# An antibody Fv against a bacterial cyclophilin TM1367-like domain-containing protein

Target sequence: MERKIVLKTGRHTIDVILKEAPLAKKIYNALPFESKAHIWGKEIYFEIPVSAGIEHPVNEVEKRDIAYWPEGRYLRLFFGSTPISKGENPIPASEVEVIGKVTSNYNEFEKVGPGDKITEETHLDAETDGQER

Starting Fv, with heavy (H:) and light (L:) chains each numbered sequentially: VH: EVQLVESGGGVVQPGGSLRLSCAASGFTFSSKAMHWVRQAPGKGLEWVSVILYGGSYKYYADSVKGRFSISRDDSKNSLYLQMNSLRTEDTALYYCAKLNLLPPPPSSGGGEWSNVWGQGTTVTVSS VL: QSVLTQPPSASGTPGQRVTISCSGSSSNVNIDEVNWYQQLPGTAPKLLIYSSDERPSGVPDRFSGSKSGTSASLAISGLQSEDEADYYCAAPDKGYPQVFGGGTKLTVL

A model of the two together, with the target as the first chain:
Amino acid sequence: MERKIVLKTGRHTIDVILKEAPLAKKIYNALPFESKAHIWGKEIYFEIPVSAGIEHPVNEVEKRDIAYWPEGRYLRLFFGSTPISKGENPIPASEVEVIGKVTSNYNEFEKVGPGDKITEETHLDAETDGQER
Amino acid sequence: EVQLVESGGGVVQPGGSLRLSCAASGFTFSSKAMHWVRQAPGKGLEWVSVILYGGSYKYYADSVKGRFSISRDDSKNSLYLQMNSLRTEDTALYYCAKLNLLPPPPSSGGGEWSNVWGQGTTVTVSS
Amino acid sequence: QSVLTQPPSASGTPGQRVTISCSGSSSNVNIDEVNWYQQLPGTAPKLLIYSSDERPSGVPDRFSGSKSGTSASLAISGLQSEDEADYYCAAPDKGYPQVFGGGTKLTVL
């Protein structure tokens, strides 16, 4: 069973599929959250209320990666070049653990601005919220 | 307390070389981006170079590319700047600086995430 | 030449509000957050504002920052004689992790 989460901002959604890893499970089990978006080039990042170490640090990431940075307790979403990138691909400012992939269209990323409210929910919670009312 | 102490400045002729050092303490050095920033006499700040965590990536101002090389030794908590082919316009006070590329959230602990500058080391390039 | 443009000088009298501008472009200030540094005479710079409008611990609330479009602004209310310093804006720019503005010398009359 794939663990899916939804990031909601205004009228837009960003769908994420999580990896089978202890850190990703810990984040999934603590949902939902509410966060404030920050932007760094084509990277969206926001604080979450999960404190954890990382077991699989990387210094290279790909477009569509969602990763965790323990020092800031950030989820970090990469969709293109960061200010330190030399080409189109992201270069992270710090070591991170990649915890999943974004499956949504790129144009949903570019609609997120600094200070925007983000809610992070399981895919099941998001579906019932939209249906049940 | 976070401290950065530069050394290795001096007087050198044009075309010469110098190696600057910066000793760091009071924070987890290996996980931080470290910068060199210079200031010519009576002039503003000029960013020179940054080296990311563990030496993963290095960046240079156009004015120094190909002449300067930044490095770090995480086992010694030390930052270096090798300066070759020095020119008179490289004359400046050189600061070692711990400047965050991504700020931590406001609730994060003090010394690890403070922006800190050393007092600088003077490089004079003249005949 | 700096890609972030500041006025070379500013002045005010004690108690006044002074603003210092930082003009950037679509490749820096428009999309990225701006930091401000204060450099007192004969000292190293000190972080004054980060993330365009946040203050570090220990910075008085009479210092404030803002950003709109390709411009950022530092405001100093209740100006004091110890505010006499050089002020620099800083931001990333396309392909460069950090650039500084040319600096503004603030004189307190």

All structures and changes in binding described here come from computation, not measurement.

## H:Y53H, H:K58P and H:S107G

The variant combining H:Y53H, H:K58P and H:S107G scores below the starting design. Residues without a prefix belong to the target: in the starting complex, H:Y53 in CDR-H2 lies against N59, A93, S94 and E95 and hydrogen-bonds to the S94 backbone. H:S107 in CDR-H3 bonds to R73, while H:K58 has no lasting contact. The variant cannot be placed reliably on the target. Histidine may cover too little surface, or proline may distort the backbone.

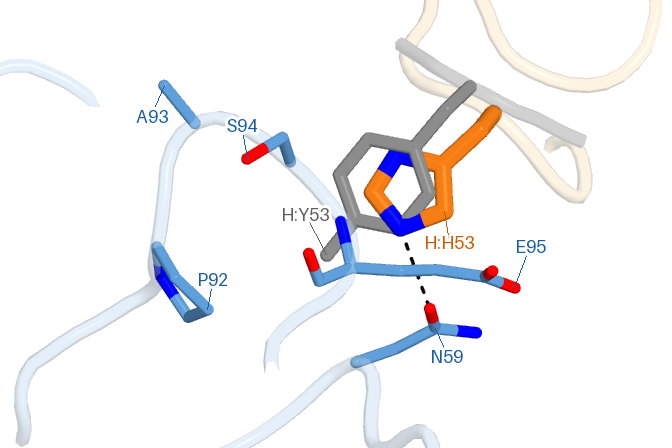
H:Y53H beside N59 and P92 to E95, with the old side chain gray, the new one orange and target residues blue. Dashes in these pictures mark polar contacts in a single prediction; the discussion ignores those that don't recur across predictions.

## H:S31D and H:P104T

Together, H:S31D and H:P104T bring a large predicted loss. H:S31 in CDR-H1 only grazes E71, as H:P104 in CDR-H3 does Y74, and the variant's binding mode is uncertain. Aspartate could repel E71, and threonine could loosen a proline-rich loop, but the two effects are not separated.

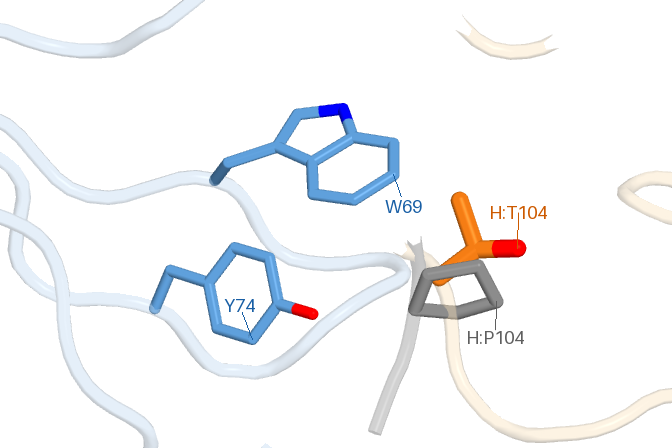
H:P104T with W69 and Y74.

## H:S31N, H:Y53T and L:D93I

The combination of H:S31N, H:Y53T and L:D93I ranks lower than the starting design. Again no dependable complex emerges. H:S31 and L:D93 are originally peripheral, brushing E71 and P83, so the loss of the broad H:Y53 ring is the natural suspect. Both replacements of this tyrosine accompany predicted losses, though neither is tested alone.

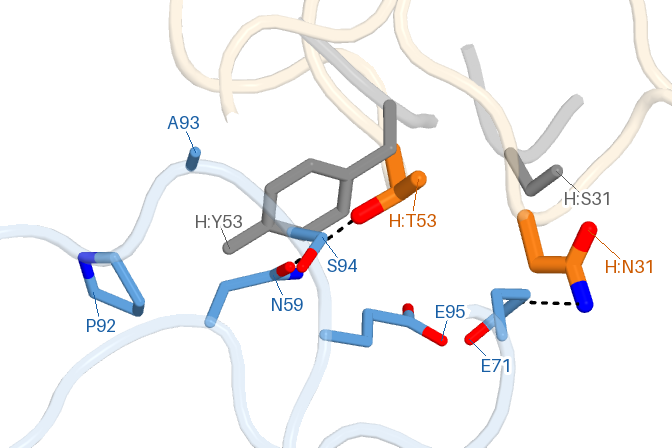
H:Y53T and H:S31N with N59, E71 and P92 to E95.

## L:D93P and L:G95S

L:D93P with L:G95S is expected to reduce affinity sharply. Both original CDR-L3 residues merely skim P83, and the variant's placement is unresolved. Adding proline and removing glycine restrict the backbone, which may displace the neighbors L:P92 and L:P97 from P83 and I84.

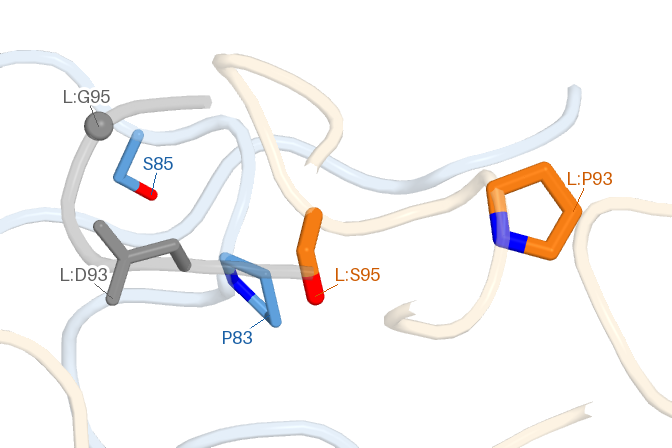
L:G95S and L:D93P near P83 and S85, with the variant overlaid on the earlier design's pose.

## H:A33N and H:N115E

H:A33N and H:N115E give a predicted gain, and this variant becomes the current lead. Alanine at H:33 in CDR-H1 has no stable contact, whereas asparagine hydrogen-bonds to the A93 backbone. H:115 stays out of contact as either residue. Elsewhere, L:D53 forms a salt bridge with K36, H:L102 reaches R76, and H:S107 lets go of R73. The new backbone bond is a plausible contributor, though the mutations are tested only as a pair.

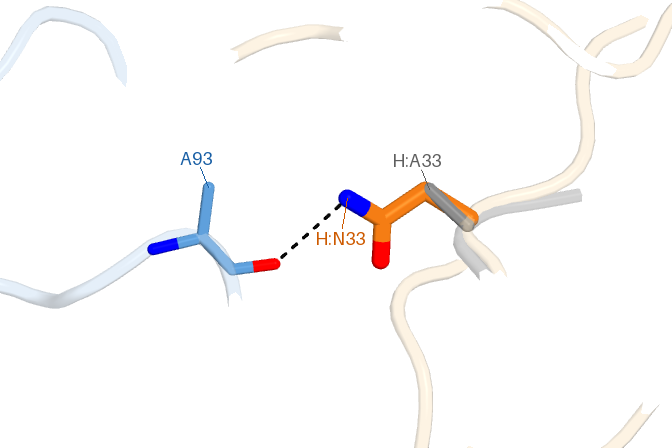
H:A33N beside A93.

## H:G109L

On its own, H:G109L is predicted to be helpful and joins the current lead. Neither glycine nor leucine at this CDR-H3 position holds a contact with the target. However, H:L102 trades R76 for the aromatic rings of W69 and Y74, and H:P104 settles against W69. The effect is probably indirect: replacing a flexible glycine may favor a loop shape that fits this aromatic patch.

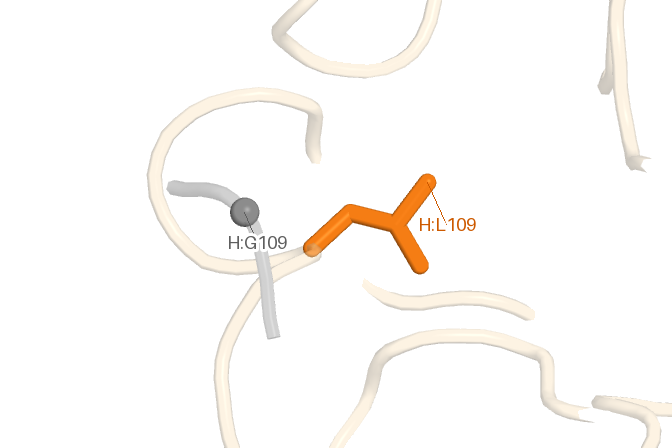
H:G109L, with the old binder overlaid on the new pose and no target residue close enough to draw.

## H:G54N, H:L102I and H:P105S

The variant with H:G54N, H:L102I and H:P105S scores above the current lead and replaces it. Isoleucine at H:102 keeps leucine's contacts with W40, Y45, W69 and Y74 and adds A93. H:P105 had rested against E47, G72 and Y74; serine retains G72 and makes a main-chain hydrogen bond with the E71 backbone, something proline cannot do as a donor. H:N54 only brushes N59. H:L101 gains contact with A93 but loses a backbone bond to W40. A closer fit of CDR-H3 may explain the result.

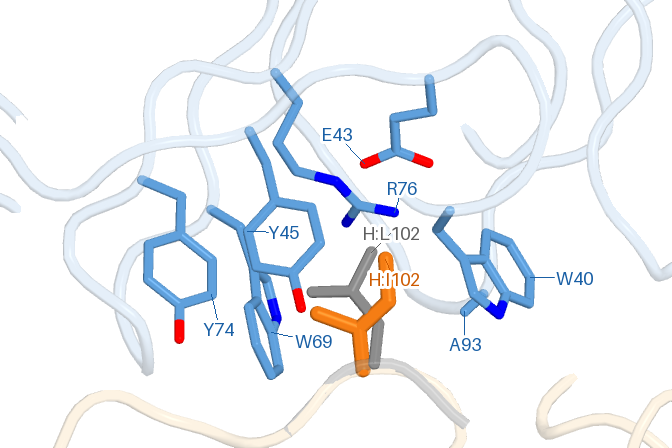
H:L102I among W40, E43, Y45, W69, Y74, R76 and A93.

## H:G111D and H:W113N

H:G111D with H:W113N is predicted to be harmful. The tryptophan in CDR-H3 covers W69 and E71, while the smaller asparagine hardly reaches E71 and leaves W69. H:111 stays out of contact. H:L101 also withdraws from W40 and A93, although H:P103 picks up Y45 and W69. The large ring probably both buries target surface and supports the loop.

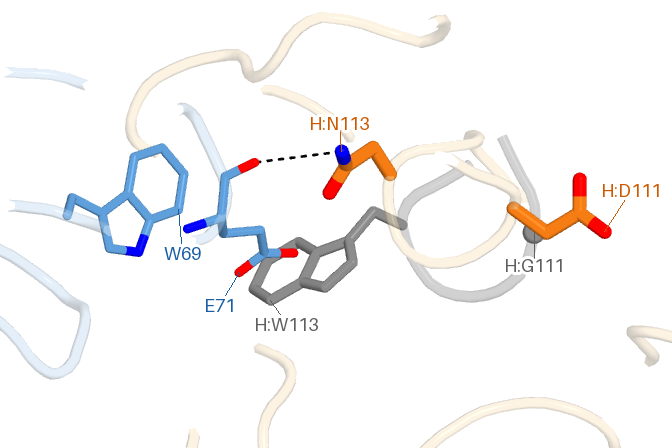
H:W113N and H:G111D near W69 and E71.

## H:P104K

The single mutation H:P104K ranks far lower than the current lead. Lysine keeps proline's contacts with W69 and E71 and even adds a hydrogen bond to the E71 backbone. Meanwhile, H:I102 loses W69 and H:S105 shifts its backbone bond from E71 to Y74. These exchanges hardly account for so large a loss. Since the threonine variant also fares very poorly, proline's rigidity may be what matters here.

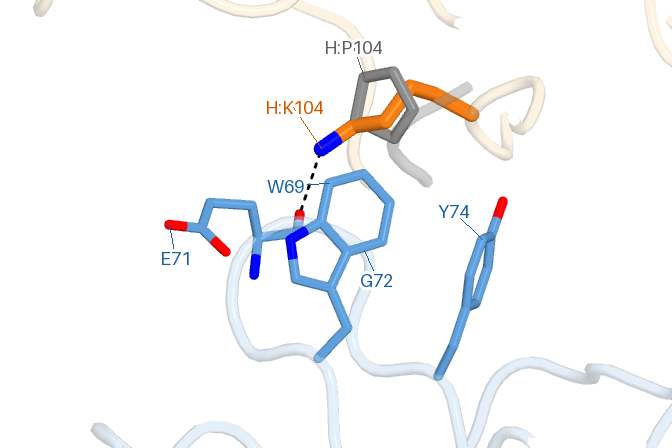
H:P104K with W69, E71, G72 and Y74.

## H:I102V, H:S108P and L:D53G

A large predicted loss follows H:I102V, H:S108P and L:D53G. Valine, one carbon shorter, keeps most of isoleucine's partners but no longer reaches W69. Proline at H:108 gives up serine's hydrogen bond to the E71 backbone, and glycine at L:53 in CDR-L2 removes the salt bridge with K36. New contacts elsewhere, including a bond from H:S105 to E47, apparently do not compensate. No single mutation can be assigned the loss.

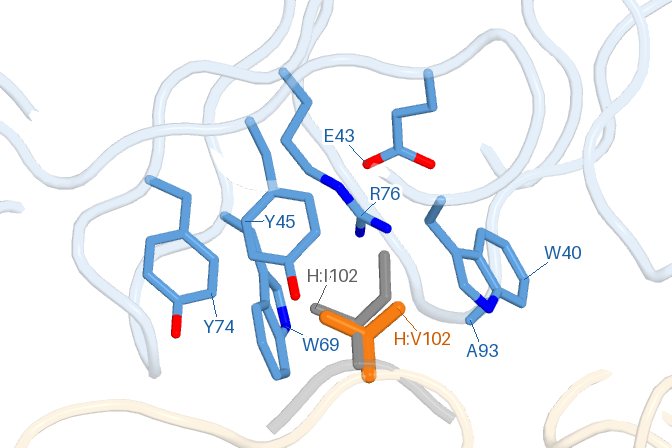
H:I102V among W40, E43, Y45, W69, Y74, R76 and A93.

## H:K58Y, H:Y59F and H:S107G

H:K58Y, H:Y59F and H:S107G together score below the current lead. Phenylalanine at H:59 in CDR-H2 still lies against I84 and K86, but lacks the hydroxyl that bonds to the I84 backbone. H:58 remains at the fringe of K86, and H:107 has no regular partner before or after. One possible cost is that the ring still occupies the site while leaving that backbone group unpaired.

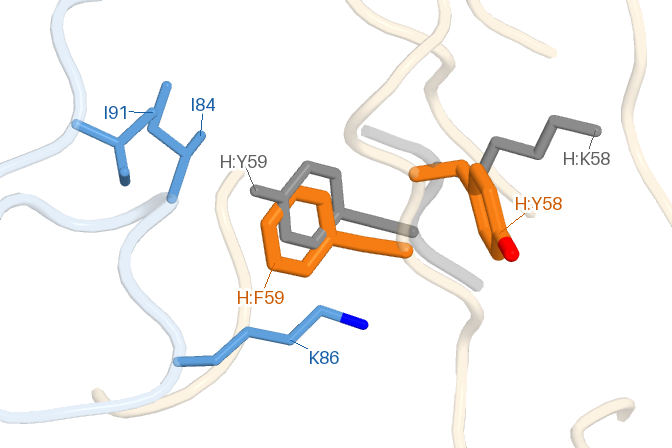
H:Y59F and H:K58Y near I84, K86 and I91.

## H:S108G and L:N30E

The pair H:S108G and L:N30E is expected to reduce affinity. Glycine drops the bond from H:S108 to the E71 backbone, while L:30 in CDR-L1 stays clear of the target as either residue. The missing bond or the added negative charge could contribute, but the contacts do not settle which.

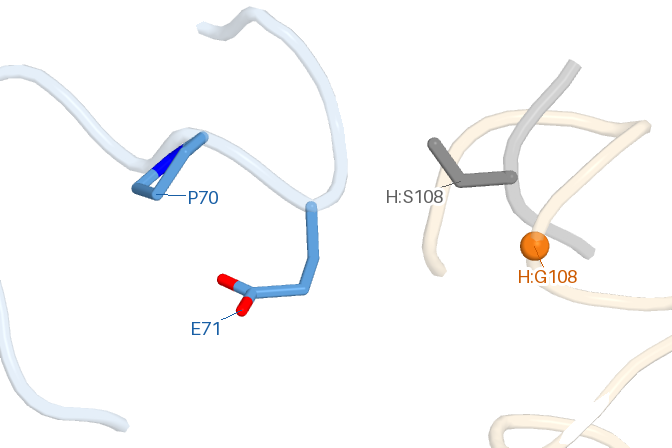
H:S108G near P70 and E71.

## H:Y59S, H:S108G and L:S52N

With H:Y59S, H:S108G and L:S52N, the variant ranks higher and becomes the current lead. Serine at H:59 abandons I84 and K86, but H:Y57 takes over both, including the hydrogen bond to the I84 backbone. A small residue seems to make room for this neighbor, as phenylalanine would not. L:N52 lightly touches P114, and H:Y53 loses its bond to S94. H:S108G again removes the bond to E71, which therefore appears dispensable in this setting.

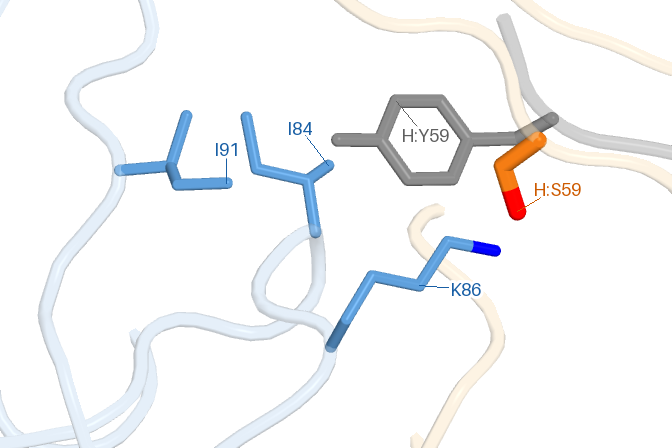
H:Y59S near I84, K86 and I91.

## H:I102E, H:S107W and L:P97V

H:I102E, H:S107W and L:P97V are predicted to be very harmful in combination. In the current lead, H:I102 nestles among W40, Y45, W69 and Y74, H:S107 grazes E47 and R73, and L:P97 meets I84. The variant yields no trustworthy complex. Burying a carboxylate among aromatic rings is a likely penalty, although the bulky tryptophan and the lost proline may add to it.

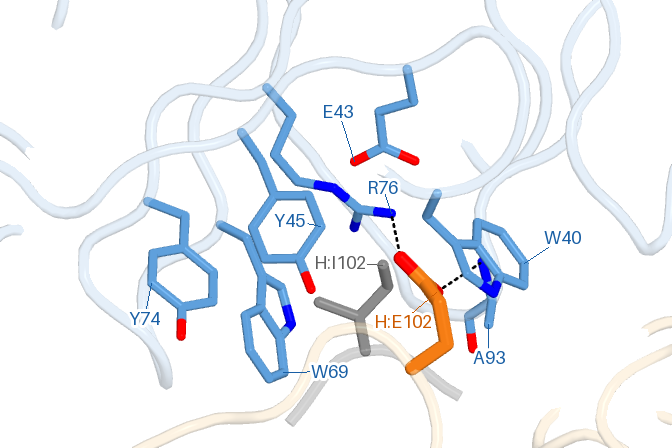
H:I102E among W40, E43, Y45, W69, Y74, R76 and A93.

## L:E33L and L:G95N

The variant carrying L:E33L and L:G95N scores far below the current lead. L:E33 in CDR-L1 contacts H38 and I39 and hydrogen-bonds to the I39 backbone. Leucine keeps H38 and turns toward W40 and Y45, leaving that bond to L:D32. The salt bridge from L:D53 to K36 and the backbone bond from H:P104 to Y74 both disappear. L:95 still only skims P83, yet both variants replacing this glycine show large predicted losses, so loop shape may share the blame.

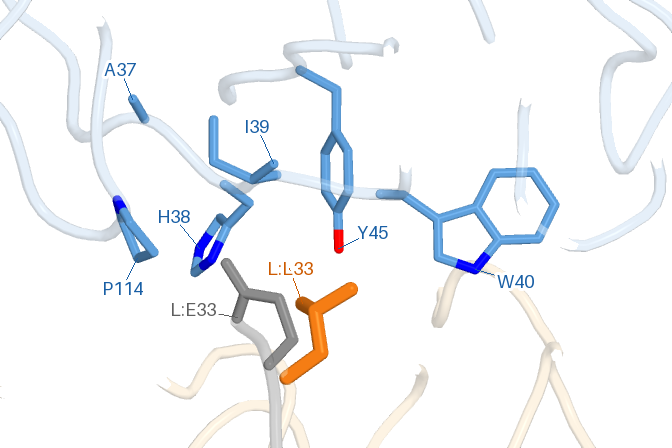
L:E33L with A37 to W40, Y45 and P114.

## The resulting design

The best design overall carries H:A33N, H:G54N, H:Y59S, H:L102I, H:P105S, H:S108G, H:G109L, H:N115E and L:S52N. It ranks far higher than the starting Fv, and its interface is modelled with confidence.

Final sequences: VH: EVQLVESGGGVVQPGGSLRLSCAASGFTFSSKNMHWVRQAPGKGLEWVSVILYNGSYKSYADSVKGRFSISRDDSKNSLYLQMNSLRTEDTALYYCAKLNLIPPSPSGLGGEWSEVWGQGTTVTVSS VL: QSVLTQPPSASGTPGQRVTISCSGSSSNVNIDEVNWYQQLPGTAPKLLIYSNDERPSGVPDRFSGSKSGTSASLAISGLQSEDEADYYCAAPDKGYPQVFGGGTKLTVL

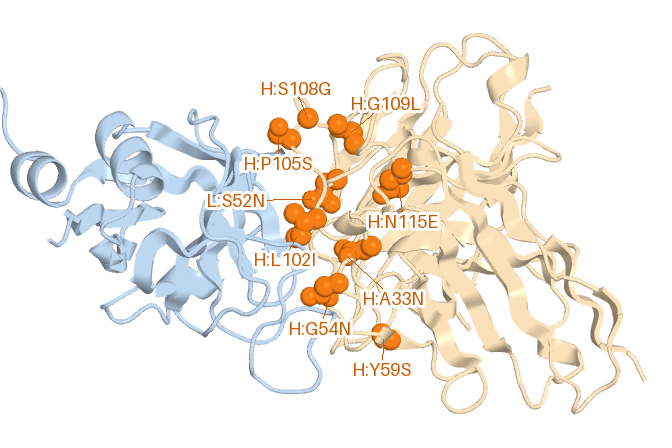
The final complex, with the target pale blue, the binder pale orange and side chains that differ from the start as orange spheres.

## What the predictions favor against this target

The predictions favor a hydrophobic CDR-H3 over the aromatic patch of W40, Y45, W69 and Y74. H:L101 and H:I102 supply aliphatic bulk, and H:W113 covers W69 and E71. H:P103 and H:P104 bond to Y74 through their backbones. Keeping proline at H:104 and placing leucine at H:109 are the preferences supported by single mutations, and both probably act through loop shape.

Around this core, the favored side chains pair with the target's backbone: H:N33 with A93, H:Y53 with E95, H:Y57 with I84 and L:E33 with I39. A small residue at H:59 appears to leave room for H:Y57. The acidic L:D53 and L:E54 meet K36, while L:P92 and L:P97 provide nonpolar contact with P83 and I84.

Above all, the predictions argue against lysine at H:104. On the weaker evidence of combined mutations, they also disfavor shortening or charging H:102, shrinking H:Y53 or H:W113, removing the carboxylates at L:33 or L:53, and replacing L:G95.